Biochemist: The target is an oxidoreductase from Coriobacteriia, possibly just one domain: MADQKYALLVDYTYFSGNHAAEIACKEELGLPLDQFGIKEVEVGPFRKAEGSDGDAWEWFYIPCPTSIFSEHWGTGGDKAGQRPLAVQVEESASMYYGTLEEMQAKMAEFDRPMVLFQL

The starting nanobody, numbered sequentially like the target, is: QVQLQESGGGLVQAGGSLRLSCAASGSIFDSYTLGWYRQAPGKQRELVAAILNYGALNYANSVKGRFTISRDNAANTVYLQMNSLKPEDTAVYYCNVAERVSESRVEDYWGQGTQVTVSS

This is the structural model for those sequences.
């Protein structure tokens, strides 16, 4: 029980410029303007497949958990197992939160690539 | 410079398991993306699994739930645990390390590949 692992699952095909998850997490934790629990950052580089754009490397600008988020929602955190507000504001299918096992299973349910953050 | 050496490939029956290892001879920094790719005969090379910057994990749809990528920083090694193997997983598996060094440039390092063959 004390070793329960948690994860955040992100649909990186989702393109967001609205910063709703960043703001929601900041308000939930009462963070100063220059600190973030969720931050939109560049993730990559990786290659999805040679045929999609030749041999091009890819990267995505996606919402990512910071160490602050992991301290609260990861193993042993004060909010571990509780649904983050950032996930609620992104309900239209871009972010999911739960145990590592739940998120691995959810990732397998989708027929598209997703990014898994272990917290 | 990073040099990569894969090991652990071989012949296995469908439903079986293999663990691939990728030993690095240089430093692997946290800014690097670490990945396993594969290329089957007559097919294009495809991503299998990656450990991205910020600790994000990315898996191809075809291997989700069956394969697990991990790293051991003390051993300077990247692993791919492959379970519930299918004949469709037959391919040469390549280890990769990459870093975006500018707006349009990636520095990348690849291993020589290791053959995985899954018999039905």

Structural biologist: Every structure and effect on binding here comes from computation, not experiment.

Biochemist: Does the binder mutation N53W disrupt association with the target?

Structural biologist: Yes, it is predicted to. In CDR2, N53 hydrogen-bonds to the backbone of target E42 and G44. The tryptophan variant has no reliable placement, so I can only infer that a small polar group suits this spot. The starting design remains the current lead.

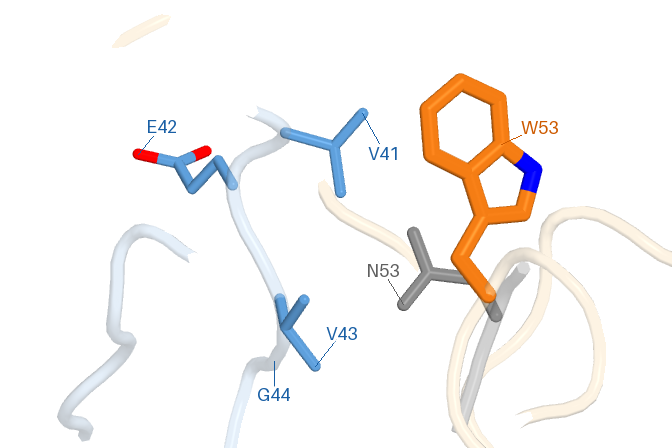
N53W beside target V41, E42, V43 and G44, with the old side chain gray, the new one orange and target residues blue. In every panel, a dashed line is a polar contact in that particular model; only those that persist from model to model count as bonds in the text.

Biochemist: What happens to binding with N96R and D108F?

Structural biologist: Predicted binding weakens. In CDR3, D108 rests against target W57, which N96 only grazes. Both replacements are bulkier and may crowd it, but the pose is uncertain and neither can be blamed alone.

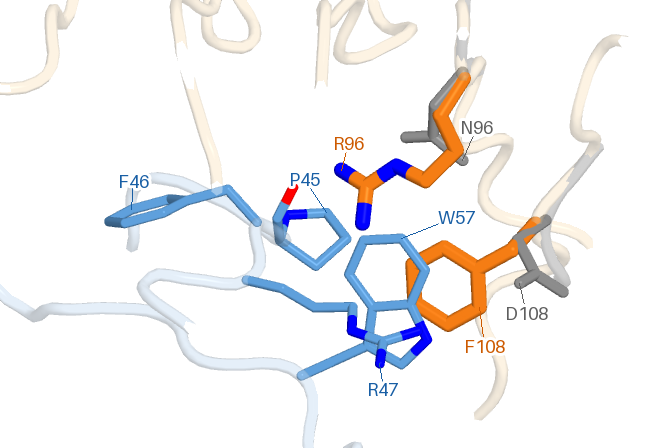
N96R and D108F, overlaid on the earlier pose, near target P45, F46, R47 and W57.

Biochemist: Is the variant with Y54S and N96L a stronger binder than the current lead?

Structural biologist: No, it is computed to be weaker. Serine removes the CDR2 ring that touches target V41. That could matter, but N96L comes with it, and the new contacts can't be trusted.

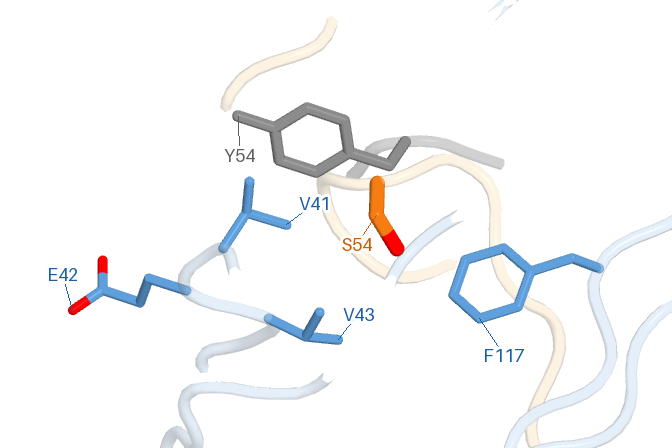
Y54S near target V41, E42, V43 and F117.

Biochemist: True or false: L52I with Y54R would outperform the current lead.

Structural biologist: False, it is expected to underperform. Binder L52 meets target V43 and F46, and binder Y54 meets target V41. Different branching or a new charge might suit this greasy patch poorly, though no dependable pose confirms it.

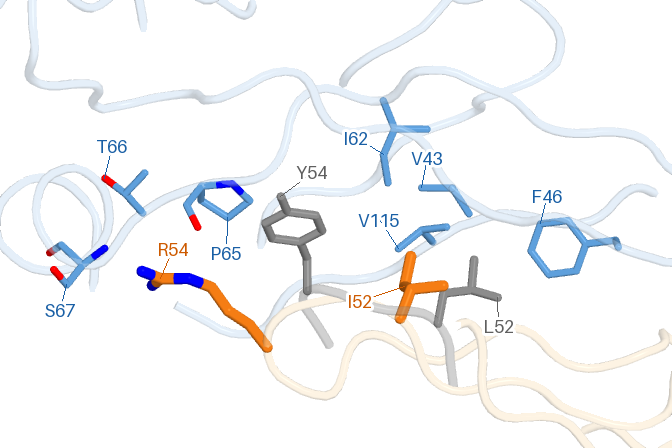
L52I and Y54R with target V43, F46, I62 and V115.

Biochemist: Does A98R disrupt association?

Structural biologist: Yes, in the prediction. This CDR3 alanine sits against target W57. The variant's placement is unclear, but a long, charged side chain may not fit where a methyl does.

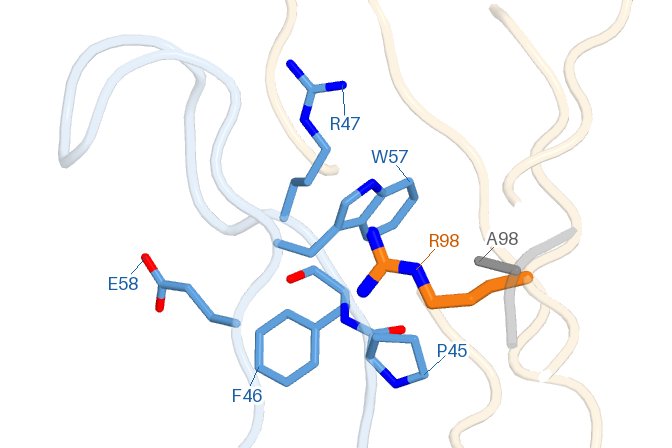
A98R, overlaid on the earlier pose, near target P45, R47 and W57.

Biochemist: What happens if we go with L52A and D108E?

Structural biologist: Predicted binding improves, and this becomes the current lead. Binder residue 52 keeps target F46 and trades V43 for G44. Where binder D108 lies against target W57, the longer glutamate forms a salt bridge with target R47.

The pose shifts too. Binder Y37 gains a hydrogen bond to target R47 and binder A50 meets target F46, while binder L57 loses its backbone hydrogen bond with target L116. I can't divide the credit between the mutations.

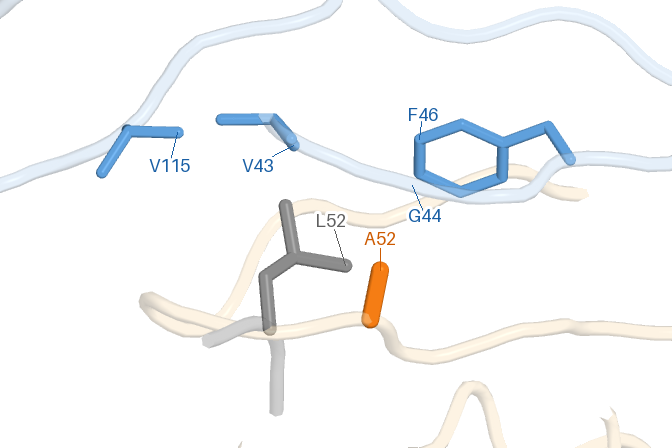
L52A beside target V43, G44, F46 and V115.

Biochemist: Does adding S31G and Y54T give a stronger binder?

Structural biologist: No, a far weaker one by prediction, with no trustworthy pose. In CDR1, S31 only skims target G44 and P45, whereas binder Y54 now contacts target V41, C64 and F117. Losing the ring is a plausible cause, but glycine could also loosen CDR1.

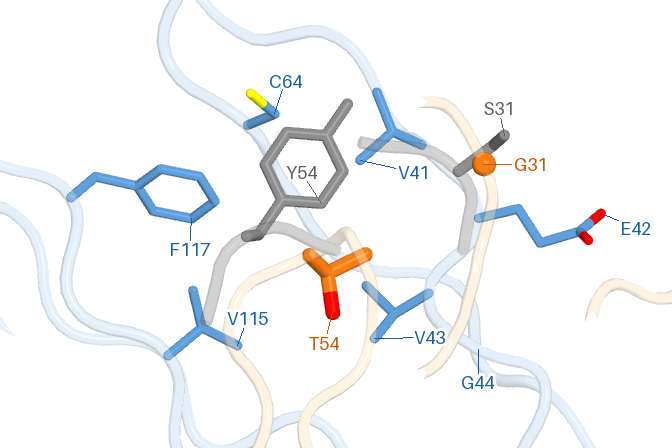
S31G and Y54T, overlaid on the earlier pose, near target V41, G44, C64 and F117.

Biochemist: True or false: R100N would outperform the current lead.

Structural biologist: False, the two are predicted to roughly tie. In CDR3, R100 forms a salt bridge with target E42 and touches target W59. Asparagine keeps only the W59 contact, suggesting the bridge adds little, perhaps because water competes for those charges. R100 stays.

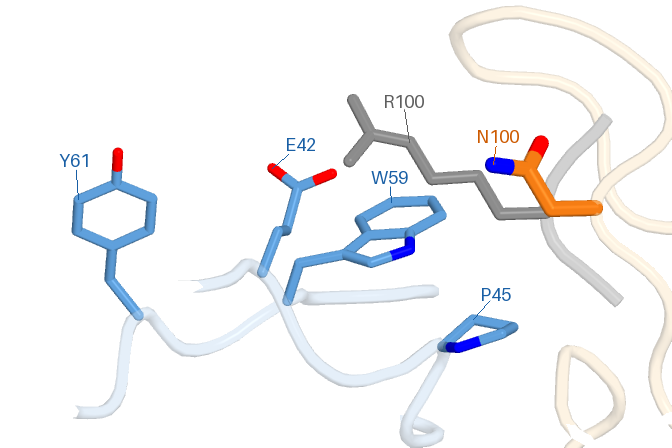
R100N near target E42, P45, W59 and Y61.

Biochemist: Does N58L disrupt association?

Structural biologist: No, predicted association is greatly promoted, making this the current lead. In CDR2, asparagine touches target F46, while leucine reaches both F46 and P113, nonpolar rings that probably favor a hydrocarbon neighbor. Binder L57 also recovers its backbone bond with target L116, giving up one to target Y12, and binder A56 regains target F117.

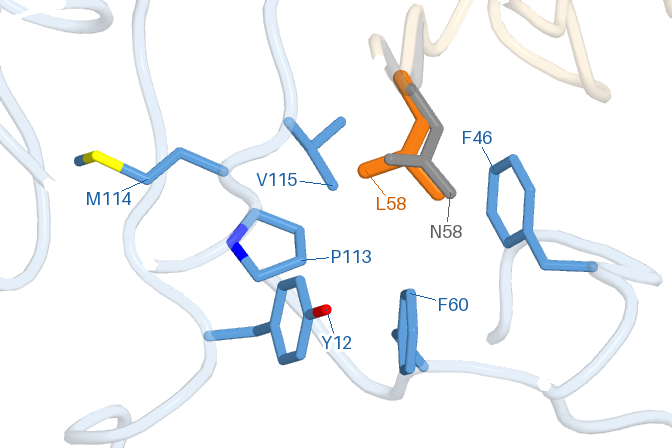
N58L, with the old binder overlaid on the new pose, near target Y12, F46 and P113.

Biochemist: What happens to binding with L57F?

Structural biologist: It gets much weaker in the prediction. Besides its backbone bond, binder L57 lies against target L116 and Q118. Phenylalanine instead touches target P113, and its backbone bonds to target Y12. Binder Y59, N61 and K64 lose contacts too, so the ring seems to displace this whole stretch.

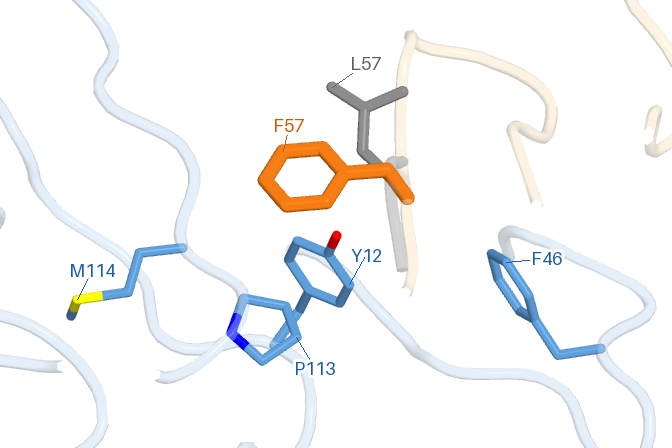
L57F, with the old binder overlaid on the new pose, near target Y12, F46, P113 and M114.

Biochemist: Is the A98I variant stronger than the current lead?

Structural biologist: No, it is modelled as weaker. Isoleucine keeps target W57 and adds P45, but hydrogen bonds disappear between binder T33 and target G44, and between binder Y37 and target R47. Together with A98R, this suggests room for only a small residue.

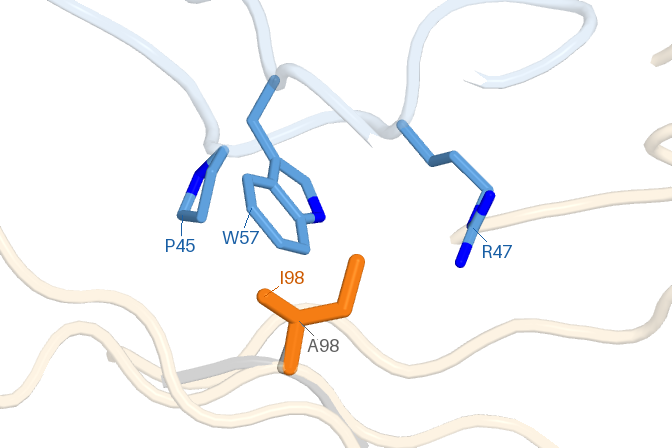
A98I beside target P45, R47 and W57.

Biochemist: True or false: A56W would outperform the current lead.

Structural biologist: False, it is predicted to fall far short. In CDR2, A56 nestles against target V43 and F117. Tryptophan spreads across target Y12, V43, F46, I62 and V115, but the hydrogen bonds to target L116 and R47 are lost. The extra bulk apparently costs more than its contacts repay.

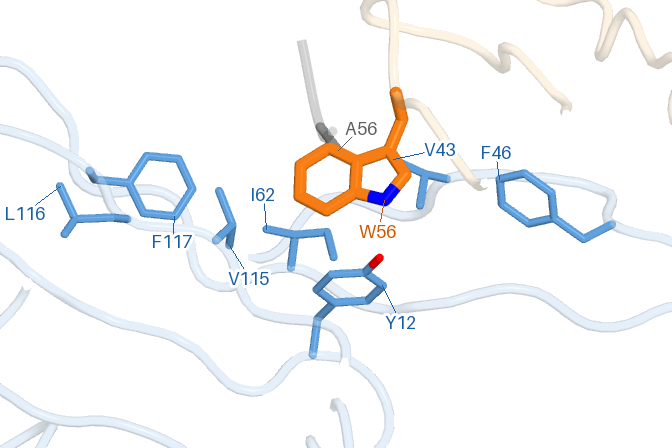
A56W among target Y12, V43, F46, I62 and V115.

Biochemist: Does L58H disrupt association?

Structural biologist: Yes, severely, according to the prediction. Histidine keeps target F46 but loses P113, and binder N61 lets go of target D111. Like asparagine, histidine is polar and misses P113, which supports a preference for a nonpolar side chain spanning both rings.

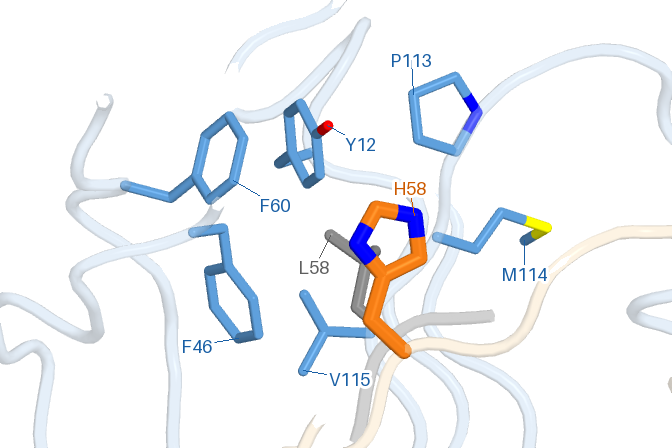
L58H near target Y12, F46, F60 and P113.

Biochemist: What happens if we go with A50I and G55L?

Structural biologist: Computed binding gets far weaker. Both are in CDR2. Residue 50 still touches target F46, and leucine at 55 settles against target F117, which glycine only brushes. However, binder A52 loses target G44 and F46, and binder Y37 switches its hydrogen bond to the backbone of target R47. Either enlargement could be shifting the binder.

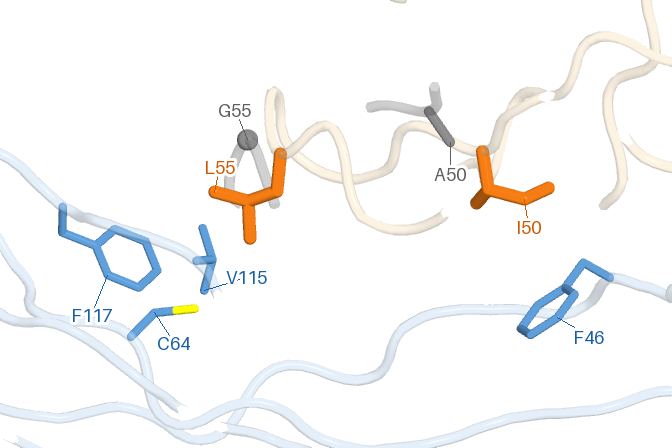
A50I and G55L with target F46, C64, V115 and F117.

Biochemist: Is the variant with T33I and A56Y a stronger binder?

Structural biologist: No, it is predicted to be much weaker, and its placement is unresolved. In CDR1, T33 hydrogen-bonds to the backbone of target G44 and P45, which isoleucine's side chain cannot do. Tyrosine may also crowd the space by target V43 and F117. Either or both could be responsible.

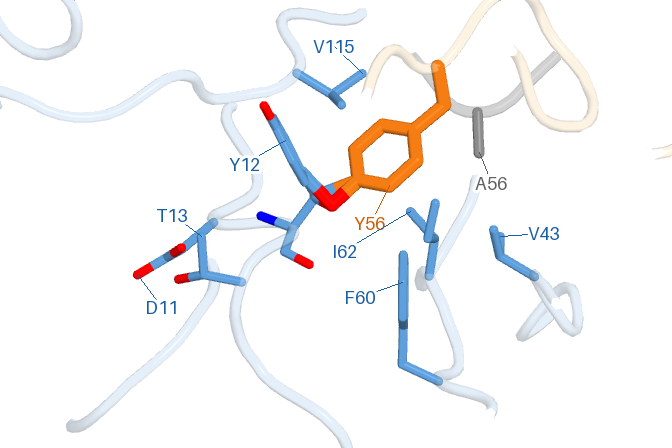
A56Y near target Y12, V43, I62 and V115.

Biochemist: True or false: T33V would outperform the current lead.

Structural biologist: False, it is expected to underperform. Valine has nearly threonine's shape, with a methyl replacing the hydroxyl. It touches target G44, P45 and F46 but loses the backbone hydrogen bonds, and binder Y37 loses its bond to target R47. That points to the hydroxyl as the useful feature.

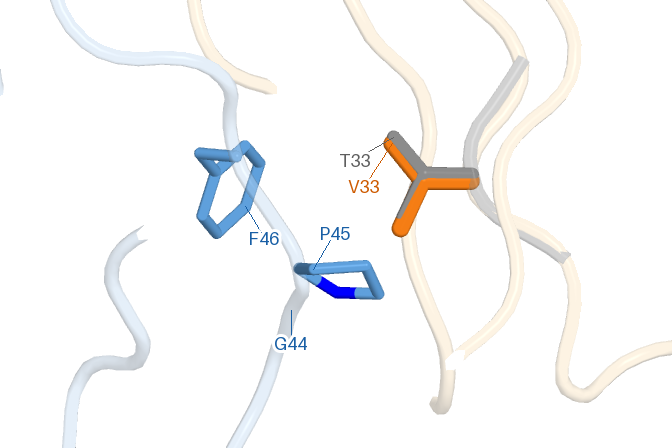
T33V beside target G44, P45 and F46.

Biochemist: Which design comes out best overall?

Structural biologist: The one carrying L52A, N58L and D108E. It has a confidently modelled interface and is predicted to bind far better than the start: QVQLQESGGGLVQAGGSLRLSCAASGSIFDSYTLGWYRQAPGKQRELVAAIANYGALLYANSVKGRFTISRDNAANTVYLQMNSLKPEDTAVYYCNVAERVSESRVEEYWGQGTQVTVSS

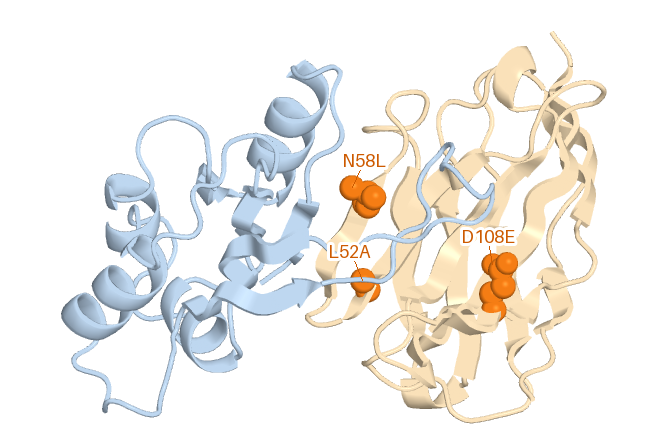
The final complex, with the target pale blue, the binder pale orange and the side chains from L52A, N58L and D108E as orange spheres.

Biochemist: So what does this target want from a binder?

Structural biologist: The predictions favor a snug, largely nonpolar CDR2 supported by hydrogen bonds to the target's backbone. The clearest gain is leucine at binder position 58, spanning target F46 and P113. They also favor binder L57 pairing with target L116, and the small polar binder residues T33 and N53 bonding to the backbone between target E42 and P45.

Binder A52 and E108 are favored as a pair, with the glutamate joining framework Y37 at target R47. The binder's Y54 ring looks worth keeping, though it is never changed alone, while its R100 salt bridge appears dispensable.

The predictions argue against bulk at binder positions 56 and 98, enlarging 50 and 55 together, phenylalanine at 57, polar residues at 58 and removing the hydroxyl at 33. Several variants touch more of the target yet fare worse, apparently because they sacrifice existing hydrogen bonds.